Mutating an antibody Fv against a Trichonephila DEK C-terminal domain-containing protein

The starting design was an antibody Fv with no reliably predicted position on its target, a DEK C-terminal domain-containing protein from Trichonephila, possibly represented here by a single domain. All structures and effects on binding were computed, not measured.

Target sequence: MYKNALKEDLIRVVEELDGTVESSDTVAKLKTKIEKSSTFESDADFVKTLIKNYIDERVSRNERQATLEKQKIELAKLQLAQLEK

Starting design: VH: QVQLVESGGGVVRPGRSLRLSCAASGFTFSKSAMNWVRQAPGKGLEWVAYITNGDGTPYYRDSVKGRFTISRDDSKNTLYLQMNSLRTEDTAVYYCARGKVLKLRGVTNLQKINVWGLGTTVTVSS VL: DIVMTQSPLSLSVTPGEPASISCRSSQSLVHSNGRNSLDWYLQKPGHSPQLLIYLGSFRASGVPDRFSGSGSGTEYTLKISRVEAEDVGVYYCMQAYQTPFTFGQGTKLEIK

Structure prediction before any mutation:
């Protein structure tokens, strides 16, 4: 259920499950907090879906950001070409 | 195996009473919210009532308030619906349905209604 | 009470084609936690209802990934990417934001 999860994804999941995140928490500690939550005990499949949704949201956000950076670079190249004239 | 089995339906005249029971198995009954949902012949679904886990707080649709009482016995894994002063418009199949409670970011009354019984038929006619 | 309005009320689909069902609520179904209290159910002919989608977009266990839920606020959509014969039945949206919980009128899906 944690395939492709980053620490930020686990932090968001722990917080949604009403867990406390500490600055010293490791990935292993965050996984333990998720698996000990009352919601995980009652509905592990929901929590697996929740993890996947946070991963997918992060991936989608990063793809949009990469697209915007590419467009910004192309605009800068066009502006530079105009100045060299 | 998660299972809900309703019983207690029947044919009664208006003004009479029935008590529906729902026997639950395969999950921790005391940690689930429980619902009654009905469906009149050829009609859509209509929520009737639910009862919280823990403190057992009941909630009803307006048309049944004061006539119906939802209750639970966690020691017997059984949900009940006491139906008094029955009317012809109460004629329906009554489903018992389990709500798996989700506690998310301070919201504690969320439930996933993911298991339904087969229903028991209540007919109220003159 | 929150009124739930489904569209269309009846749908006839060739197998393998997509289907889309809309559900509109008379008020927002978004909790303070940002989650949508909108569920989708399928009632196959002669059967009890079964949960398909909860919290607007979460698939219930065992539900094929050709089913998806989207939307927020007052507008919600159930999509079936490729309709199969087993998808026949009546689809209901339901709000669980506040009591009394209320269903839409139902959308009957048939195979053409």
């Amino acid at each position: 259920m944690y395939k492709n999860a980053l620490k930020e994804d686990l932090i968001r999941v722990v917080e949604e499950l009403d867990g406390t995140v500490e600055s010293s928490d490791t990935v292993a500690k965050l996984k333990t907090k998720i698996e000990k939550s009352s919601t995980f005990e009652s509905d592990a499949d929901f929590v697996k879906t929740l993890i996947k949704n946070y991963i997918d949201e992060r991936v989608s956000r990063n793809e949009r950001q990469a697209t915007l950076e590419k467009q910004k670079i192309e605009l800068a190249k066009l502006q530079l070409a105009q100045l060299e004239k | 195996q998660v299972q809900l089995v309703e019983s207690g339906g029947g044919v009664v005249r208006p003004g009479r009473s029935l008590r529906l029971s729902c026997a639950a198995s395969g999950f921790t009954f005391s940690k689930s919210a429980m619902n009654w949902v009905r469906q009149a012949p050829g009609k859509g679904l209509e929520w009737v009532a639910y009862i919280t886990n823990g403190d057992g707080t009941p909630y009803y649709r307006d048309s049944v308030k004061g006539r119906f009482t939802i209750s639970r016995d966690d020691s017997k894994n059984t949900l009940y619906l006491q139906m008094n002063s029955l009317r012809t418009e109460d004629t329906a199949v009554y489903y018992c349905a389990r709500g798996k409670v989700l506690k998310l970011r301070g919201v504690t009354n969320l439930q996933k209604i993911n298991v339904w019984g087969l229903g028991t038929t209540v007919t109220v006619s003159s | 009470d929150i009124v739930m309005t489904q569209s269309p009320l009846s749908l006839s689909v060739t197998p393998g084609e997509p289907a889309s069902i809309s559900c509109r609520s008379s008020q927002s179904l978004v909790h303070s936690n940002g989650r949508n209290s909108l569920d989708w159910y399928l009632q196959k002919p002669g059967h009890s209802p079964q949960l398909l989608i909860y919290l607007g977009s979460f698939r219930a266990s065992g539900v094929p990934d050709r089913f998806s839920g989207s939307g927020s606020g007052t507008e919600y959509t159930l999509k079936i990417s490729r309709v199969e014969a087993e998808d026949v039945g009546v689809y209901y949206c339901m709000q669980a934001y506040q009591t009394p919980f209320t269903f839409g009128q139902g959308t009957k899906l048939e195979i053409k």

HC and LC denote the antibody's heavy and light chains, numbered sequentially as shown. Each mutant was made from, and compared with, the parent sequence, meaning the best design up to that point.

Following LC Phe58Pro, predicted binding to the target was reduced. The mutation replaced an aromatic side chain in CDR-L2 with a residue that constrains the backbone. Neither design had a dependable pose, so contacts could not explain the loss.

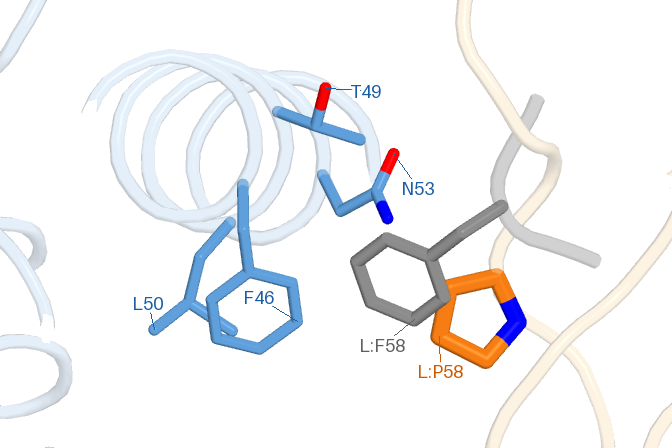
LC Phe58Pro, with the old side chain in gray, the new one in orange and target Phe46, Thr49, Leu50 and Asn53 in blue. The close-ups each come from a single predicted structure, whose polar contacts are dashed; the text goes by what most predictions agree on, which may be fewer bonds.

The modelled effect of HC Lys100Phe with LC Arg35Ile/Phe58Asn was to weaken binding. Positive charges in CDR-H3 and CDR-L1 gave way to hydrophobic groups, and the CDR-L2 ring to a small amide. The placement remained uncertain, leaving the cause unresolved.

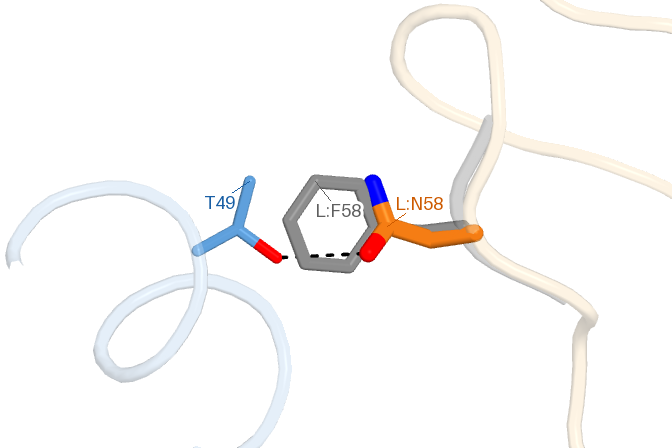
LC Phe58Asn near target Thr49, with the parent laid onto the mutant's pose.

LC Ser61His rendered the antibody neither more nor less potent in predicted binding. An imidazole replaced a small hydroxyl side chain in CDR-L2 without settling the pose, and the starting design remained the parent sequence.

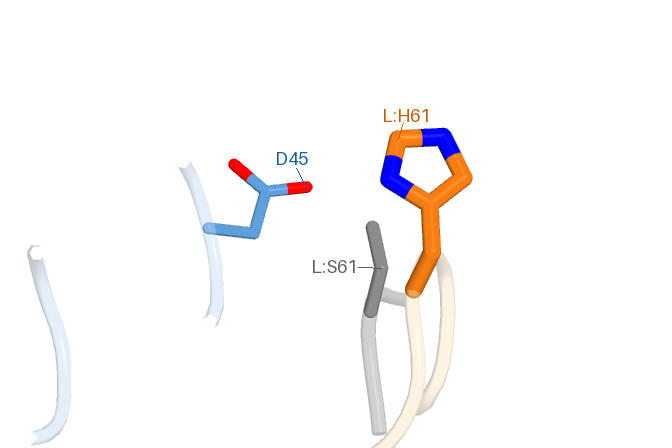
LC Ser61His near target Asp45.

Following HC Asn109Gly with LC Asn36Ser/Ala96Asn, predicted binding was greatly enhanced. The antibody now adopted a defined pose, yet none of the new residues, in CDR-H3, CDR-L1 and CDR-L3 respectively, touched the target consistently. They may have acted through loop shape, although their contributions could not be separated. This mutant became the parent sequence.

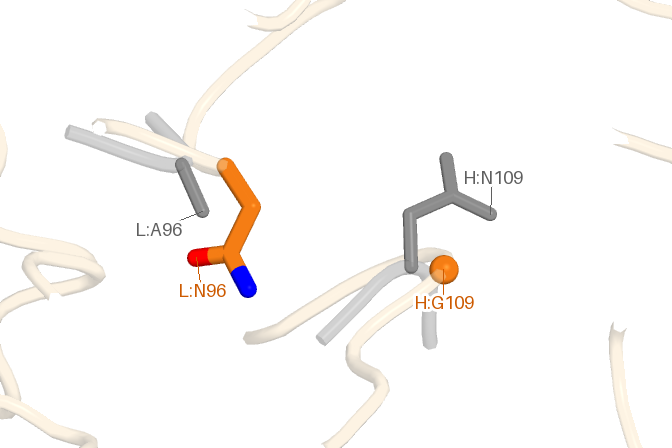
HC Asn109Gly and LC Ala96Asn, with no target residue near enough to be drawn.

What HC Lys100Thr did to predicted binding was strengthen it. In CDR-H3, lysine had rested against target Asp43, whereas threonine met both Ser42 and Asp43. The short, branched side chain probably fitted this spot better, despite giving up a charge complementary to the aspartate. Elsewhere, LC Asn33 lost its hydrogen bond to target Glu16, and LC Arg35 ceased to pack against that residue, though it formed a salt bridge with it. The mutation was carried forward.

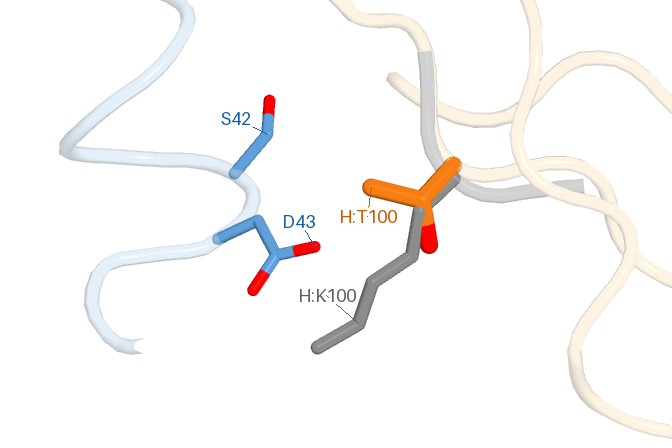
HC Lys100Thr beside target Ser42 and Asp43.

HC Val101Ala/Arg105Ala with LC Leu55Lys made the antibody a far weaker predicted binder, with no reliable pose. HC Val101 had only grazed target Ser42, but HC Arg105 had lain against the acidic Glu15, Glu16 and Asp18, with a main-chain hydrogen bond to Glu16. LC Leu55 had contacted target Phe46. Truncating the arginine and placing a charge beside that ring were both plausible causes.

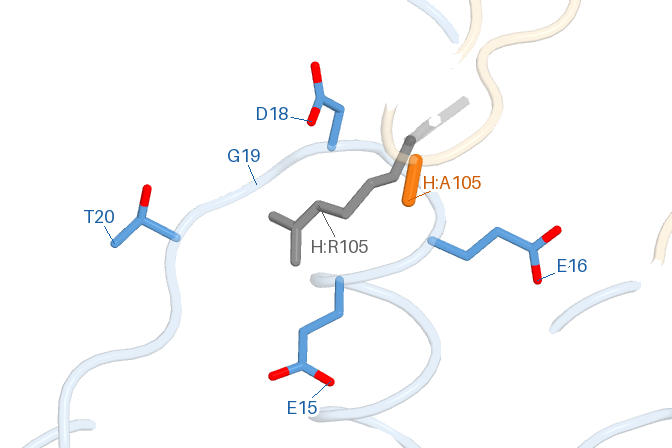
HC Arg105Ala near target Glu15, Glu16 and Asp18, with the mutant laid onto the parent's pose.

Following HC Leu102Phe, computed binding was reduced. The CDR-H3 leucine had packed against target Phe46, and phenylalanine kept that contact while also reaching Thr39. The added contact brought no benefit, perhaps because a larger, flat ring fitted less comfortably than leucine.

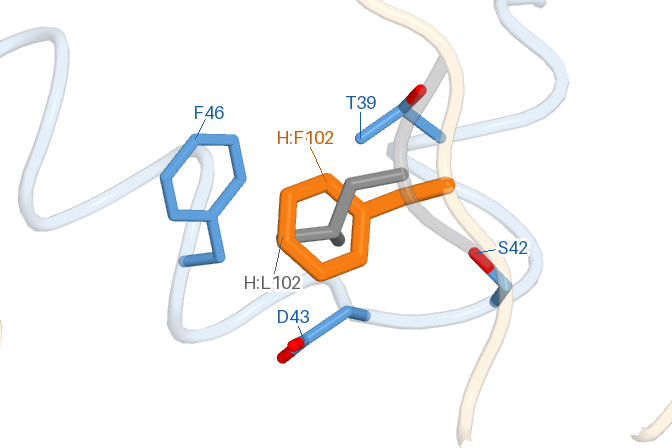
HC Leu102Phe among target Thr39, Ser42, Asp43 and Phe46.

The predicted effect of LC Arg35Phe was to weaken binding sharply. Arginine had formed a salt bridge with target Glu16, whereas the ring simply lay against Glu16 and Phe46. Target Glu16 gained a salt bridge from HC Arg105 and a hydrogen bond from LC Asn33, but lost contact with HC Leu104, and HC Arg105 left target Asp18. The rearrangement apparently could not replace the original charge pair.

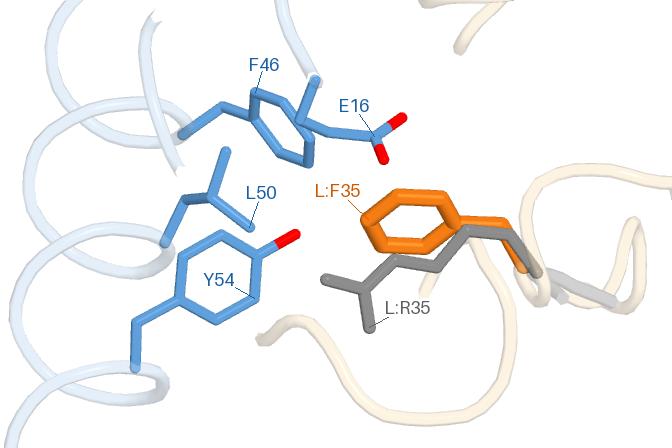
LC Arg35Phe with target Glu16, Phe46, Leu50 and Tyr54.

HC Lys31Asn/Thr100Lys/Arg105Tyr rendered the antibody much less potent in modelled binding, and its placement became uncertain. The mutations removed the CDR-H1 lysine that paired with target Glu41, undid the favorable threonine substitution and put a neutral ring in place of the arginine at the acidic patch. Each could have contributed.

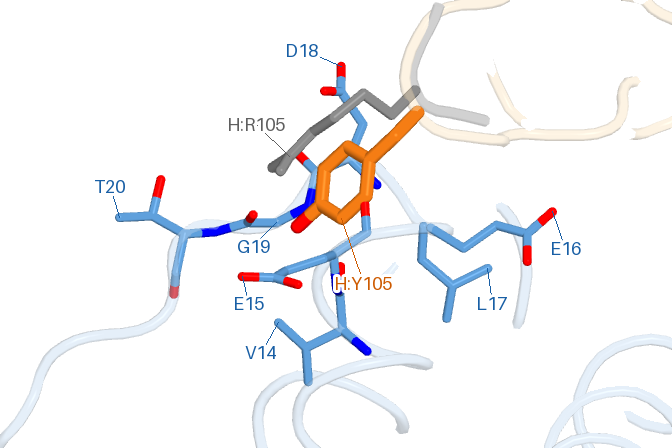
HC Arg105Tyr near target Glu15, Glu16 and Asp18, with the mutant superimposed on the parent's pose.

Following HC Arg105Glu, predicted binding was greatly reduced. Glutamate kept the main-chain hydrogen bond and the packing with target Glu16, but no longer packed against Glu15 or Asp18, and its negative charge lay close to Asp18. Since the backbone interaction survived, repulsion and lost side-chain contact were the likely causes.

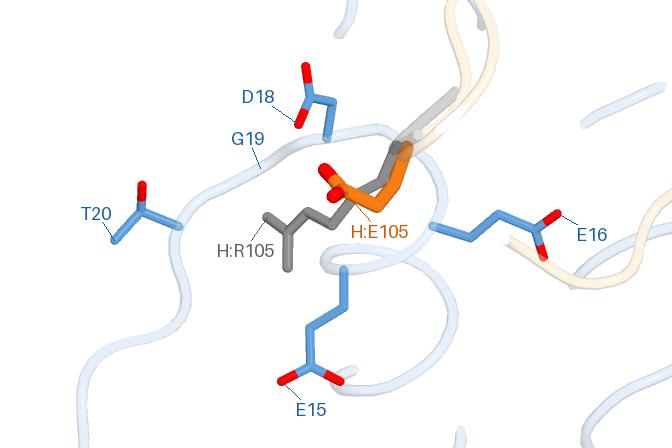
HC Arg105Glu beside target Glu15, Glu16 and Asp18.

What HC Thr100Met/Leu102Tyr with LC Leu55Ile did to computed binding was weaken it. Methionine touched target Asp43 but gave up Ser42. Tyrosine retained target Phe46, reached Thr39 and Asp43, and hydrogen-bonded to the latter, while the LC isoleucine stayed on Phe46. Extra bulk in CDR-H3 may have outweighed the new hydrogen bond, though no mutation was tested alone.

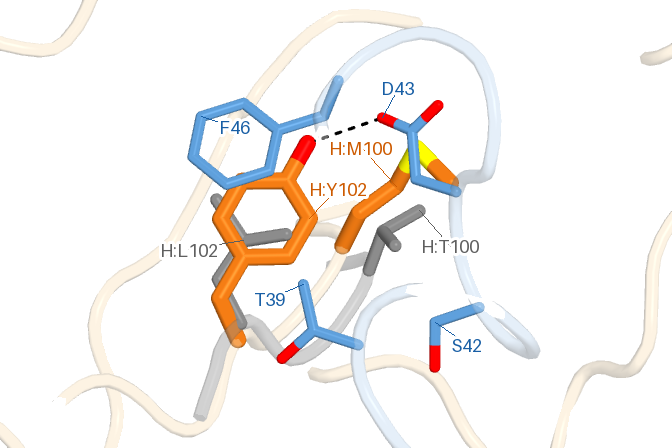
HC Thr100Met/Leu102Tyr with target Thr39, Ser42, Asp43 and Phe46.

HC Thr100Asn/Arg105Leu/Lys112Asp left the antibody far poorer in predicted binding and without a dependable pose. Besides replacing the threonine at target Ser42 and Asp43, these CDR-H3 mutations removed the positive charge beside the acidic patch and reversed the one that had formed a salt bridge with Asp43. The more negative loop was probably ill suited to this acidic surface.

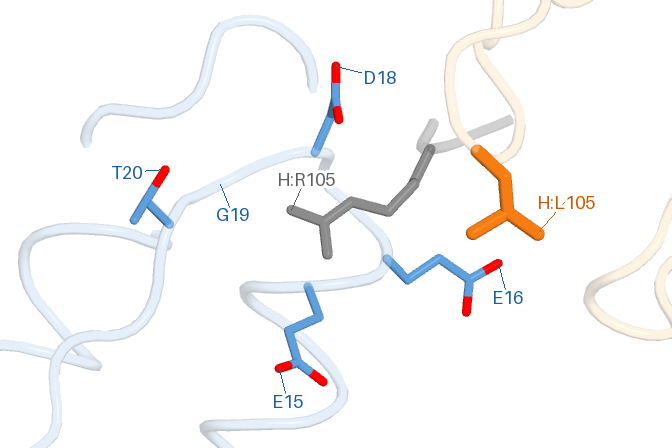
HC Arg105Leu near target Glu15, Glu16 and Asp18, with the mutant laid onto the parent's pose.

Following HC Leu102Gly with LC Arg35Glu/Phe58Val, modelled binding fell steeply and the pose became uncertain. Glycine removed a side chain from target Phe46, and valine shortened one that had spanned Phe46, Thr49 and Leu50. Glutamate reversed the charge that had paired with target Glu16. Hydrophobic packing and charge pairing presumably suffered together.

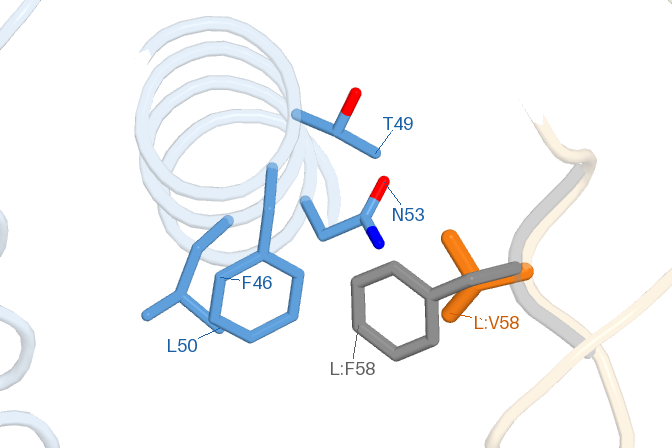
LC Phe58Val near target Phe46, Thr49, Leu50 and Asn53, with the mutant superimposed on the parent's pose.

The computed effect of HC Leu104Lys was to weaken binding greatly. Leucine had packed against target Glu16 and Phe46, but lysine only brushed Asp18, and the antibody shifted. HC Arg98 gained a salt bridge to target Asp43, while HC Thr100 exchanged its Ser42 contact for Phe46 and a hydrogen bond to Asp43. The backbone hydrogen bonds from HC Lys103 to target Thr39 and from HC Arg105 to target Glu16 were lost. Even on an acidic target, this position seemed to need a hydrophobic side chain to seat the loop.

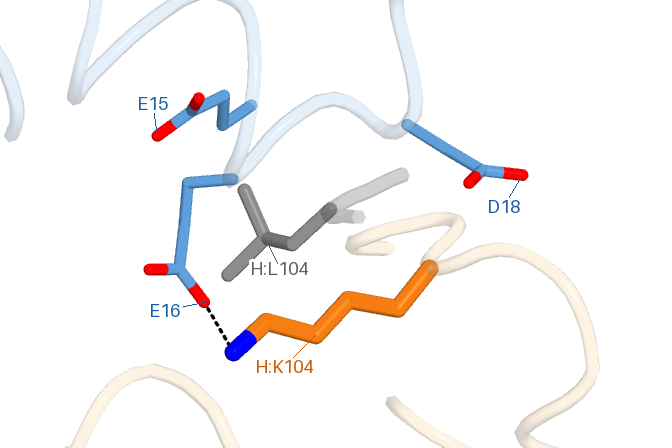
HC Leu104Lys near target Glu15, Glu16 and Asp18, with the parent laid onto the mutant's pose.

LC Arg35Gly rendered the antibody far less potent in predicted binding. Glycine made no lasting contact, so the salt bridge to target Glu16 disappeared. As with phenylalanine here, LC Asn33 gained a hydrogen bond to Glu16 and HC Arg105 left target Asp18. Large losses with both a bulky and a minimal replacement suggested that the charge mattered more than size.

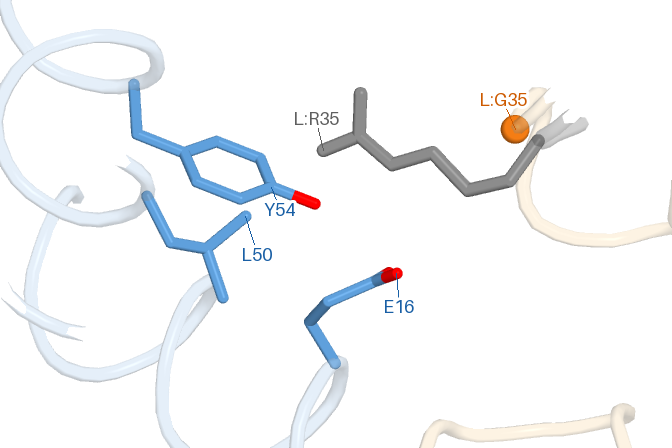
LC Arg35Gly with target Glu16, Leu50 and Tyr54.

Following HC Lys31Asn/Leu102Ile with LC Ser61Asp, predicted binding was much reduced. Isoleucine preserved the contact with target Phe46, but asparagine lost the salt bridge to Glu41, and aspartate put a like charge near Asp45, which serine had scarcely touched. HC Thr100 also left target Ser42. The charge changes may have cost more than was recovered at target Asn53, which gained a hydrogen bond from LC Arg35 and packing from LC Phe58.

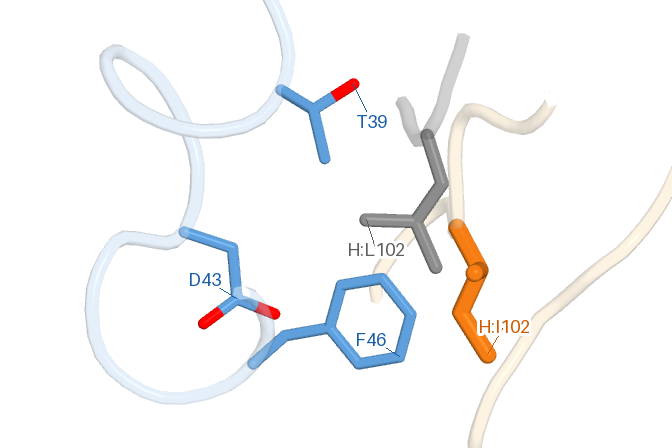
HC Leu102Ile with target Thr39, Asp43 and Phe46.

What HC Lys103His did to modelled binding was leave it about as it was. Both residues lay against target Asp18 and made a backbone hydrogen bond to Thr39. Histidine added a hydrogen bond to Asp18, perhaps offsetting the loss of lysine's charge. The mutation was not retained.

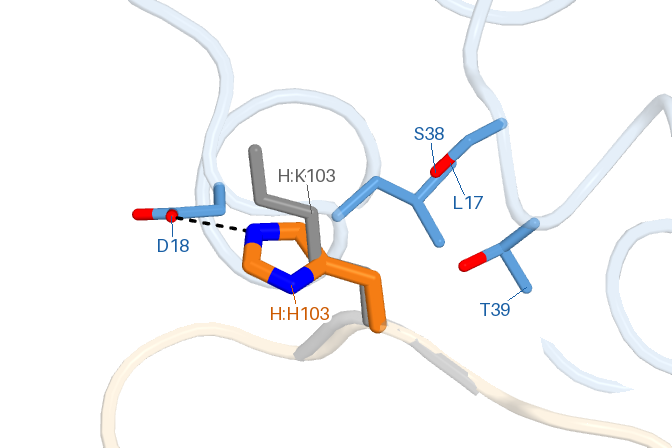
HC Lys103His with target Leu17, Asp18, Ser38 and Thr39.

HC Arg105Ser made the antibody a weaker predicted binder. Serine kept the main-chain hydrogen bond to target Glu16 and contact with Glu16 and Asp18, but did not reach Glu15. The loss was smaller than with glutamate, consistent with a site that preferred a positive side chain to a neutral one, and a neutral to a negative.

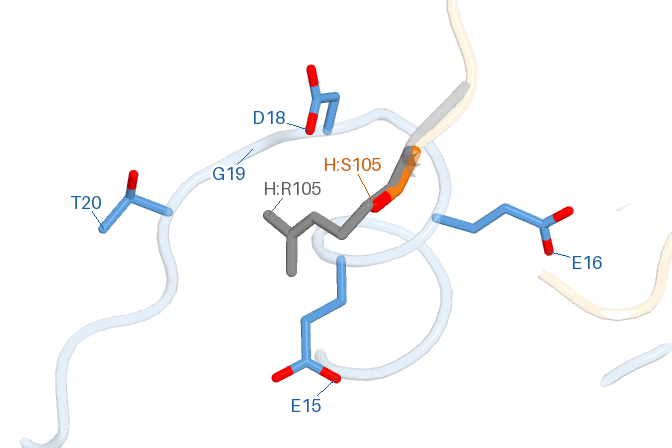
HC Arg105Ser beside target Glu15, Glu16 and Asp18.

The best design overall carried HC Lys100Thr/Asn109Gly and LC Asn36Ser/Ala96Asn. Its predicted binding was far better than that of the starting design, although the interface was modelled with only moderate confidence.

Final design: VH: QVQLVESGGGVVRPGRSLRLSCAASGFTFSKSAMNWVRQAPGKGLEWVAYITNGDGTPYYRDSVKGRFTISRDDSKNTLYLQMNSLRTEDTAVYYCARGTVLKLRGVTGLQKINVWGLGTTVTVSS VL: DIVMTQSPLSLSVTPGEPASISCRSSQSLVHSNGRSSLDWYLQKPGHSPQLLIYLGSFRASGVPDRFSGSGSGTEYTLKISRVEAEDVGVYYCMQNYQTPFTFGQGTKLEIK

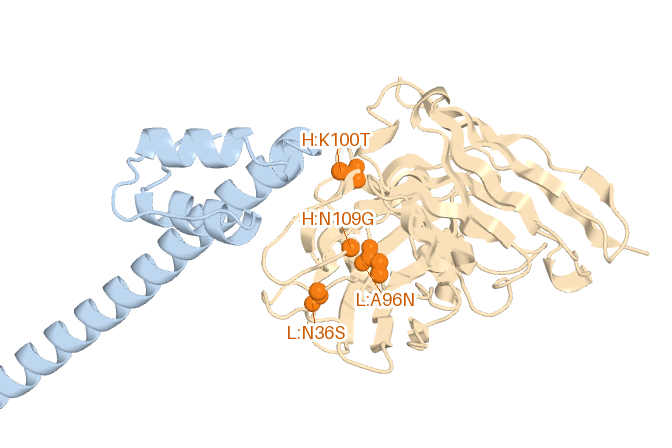
The final complex, with the target in pale blue, the antibody in pale orange and side chains that differ from the start as orange spheres.

The predictions favored a binder that covered a hydrophobic patch and met the surrounding acids with positive charges. Target Phe46 was enclosed by HC Leu102 and Leu104 and by LC Tyr54, Leu55 and Phe58, the last extending to target Thr49 and Leu50. Around this center, LC Arg35 paired with target Glu16, HC Lys31 with Glu41 and HC Lys112 with Asp43, while HC Arg105 lay along Glu15, Glu16 and Asp18. Single mutations supported both arginines, whereas these two lysines were changed only in combinations.

The predictions also favored a compact threonine at HC 100, either lysine or histidine at HC 103, intact CDR-H3 backbone hydrogen bonds to target Thr39 and Glu16, and HC Gly109 with LC Ser36 and Asn96 kept as a set. They disfavored acidic side chains facing the target's carboxylates, loss of either arginine, an aromatic ring at HC 102, and lysine in place of the leucine at HC 104.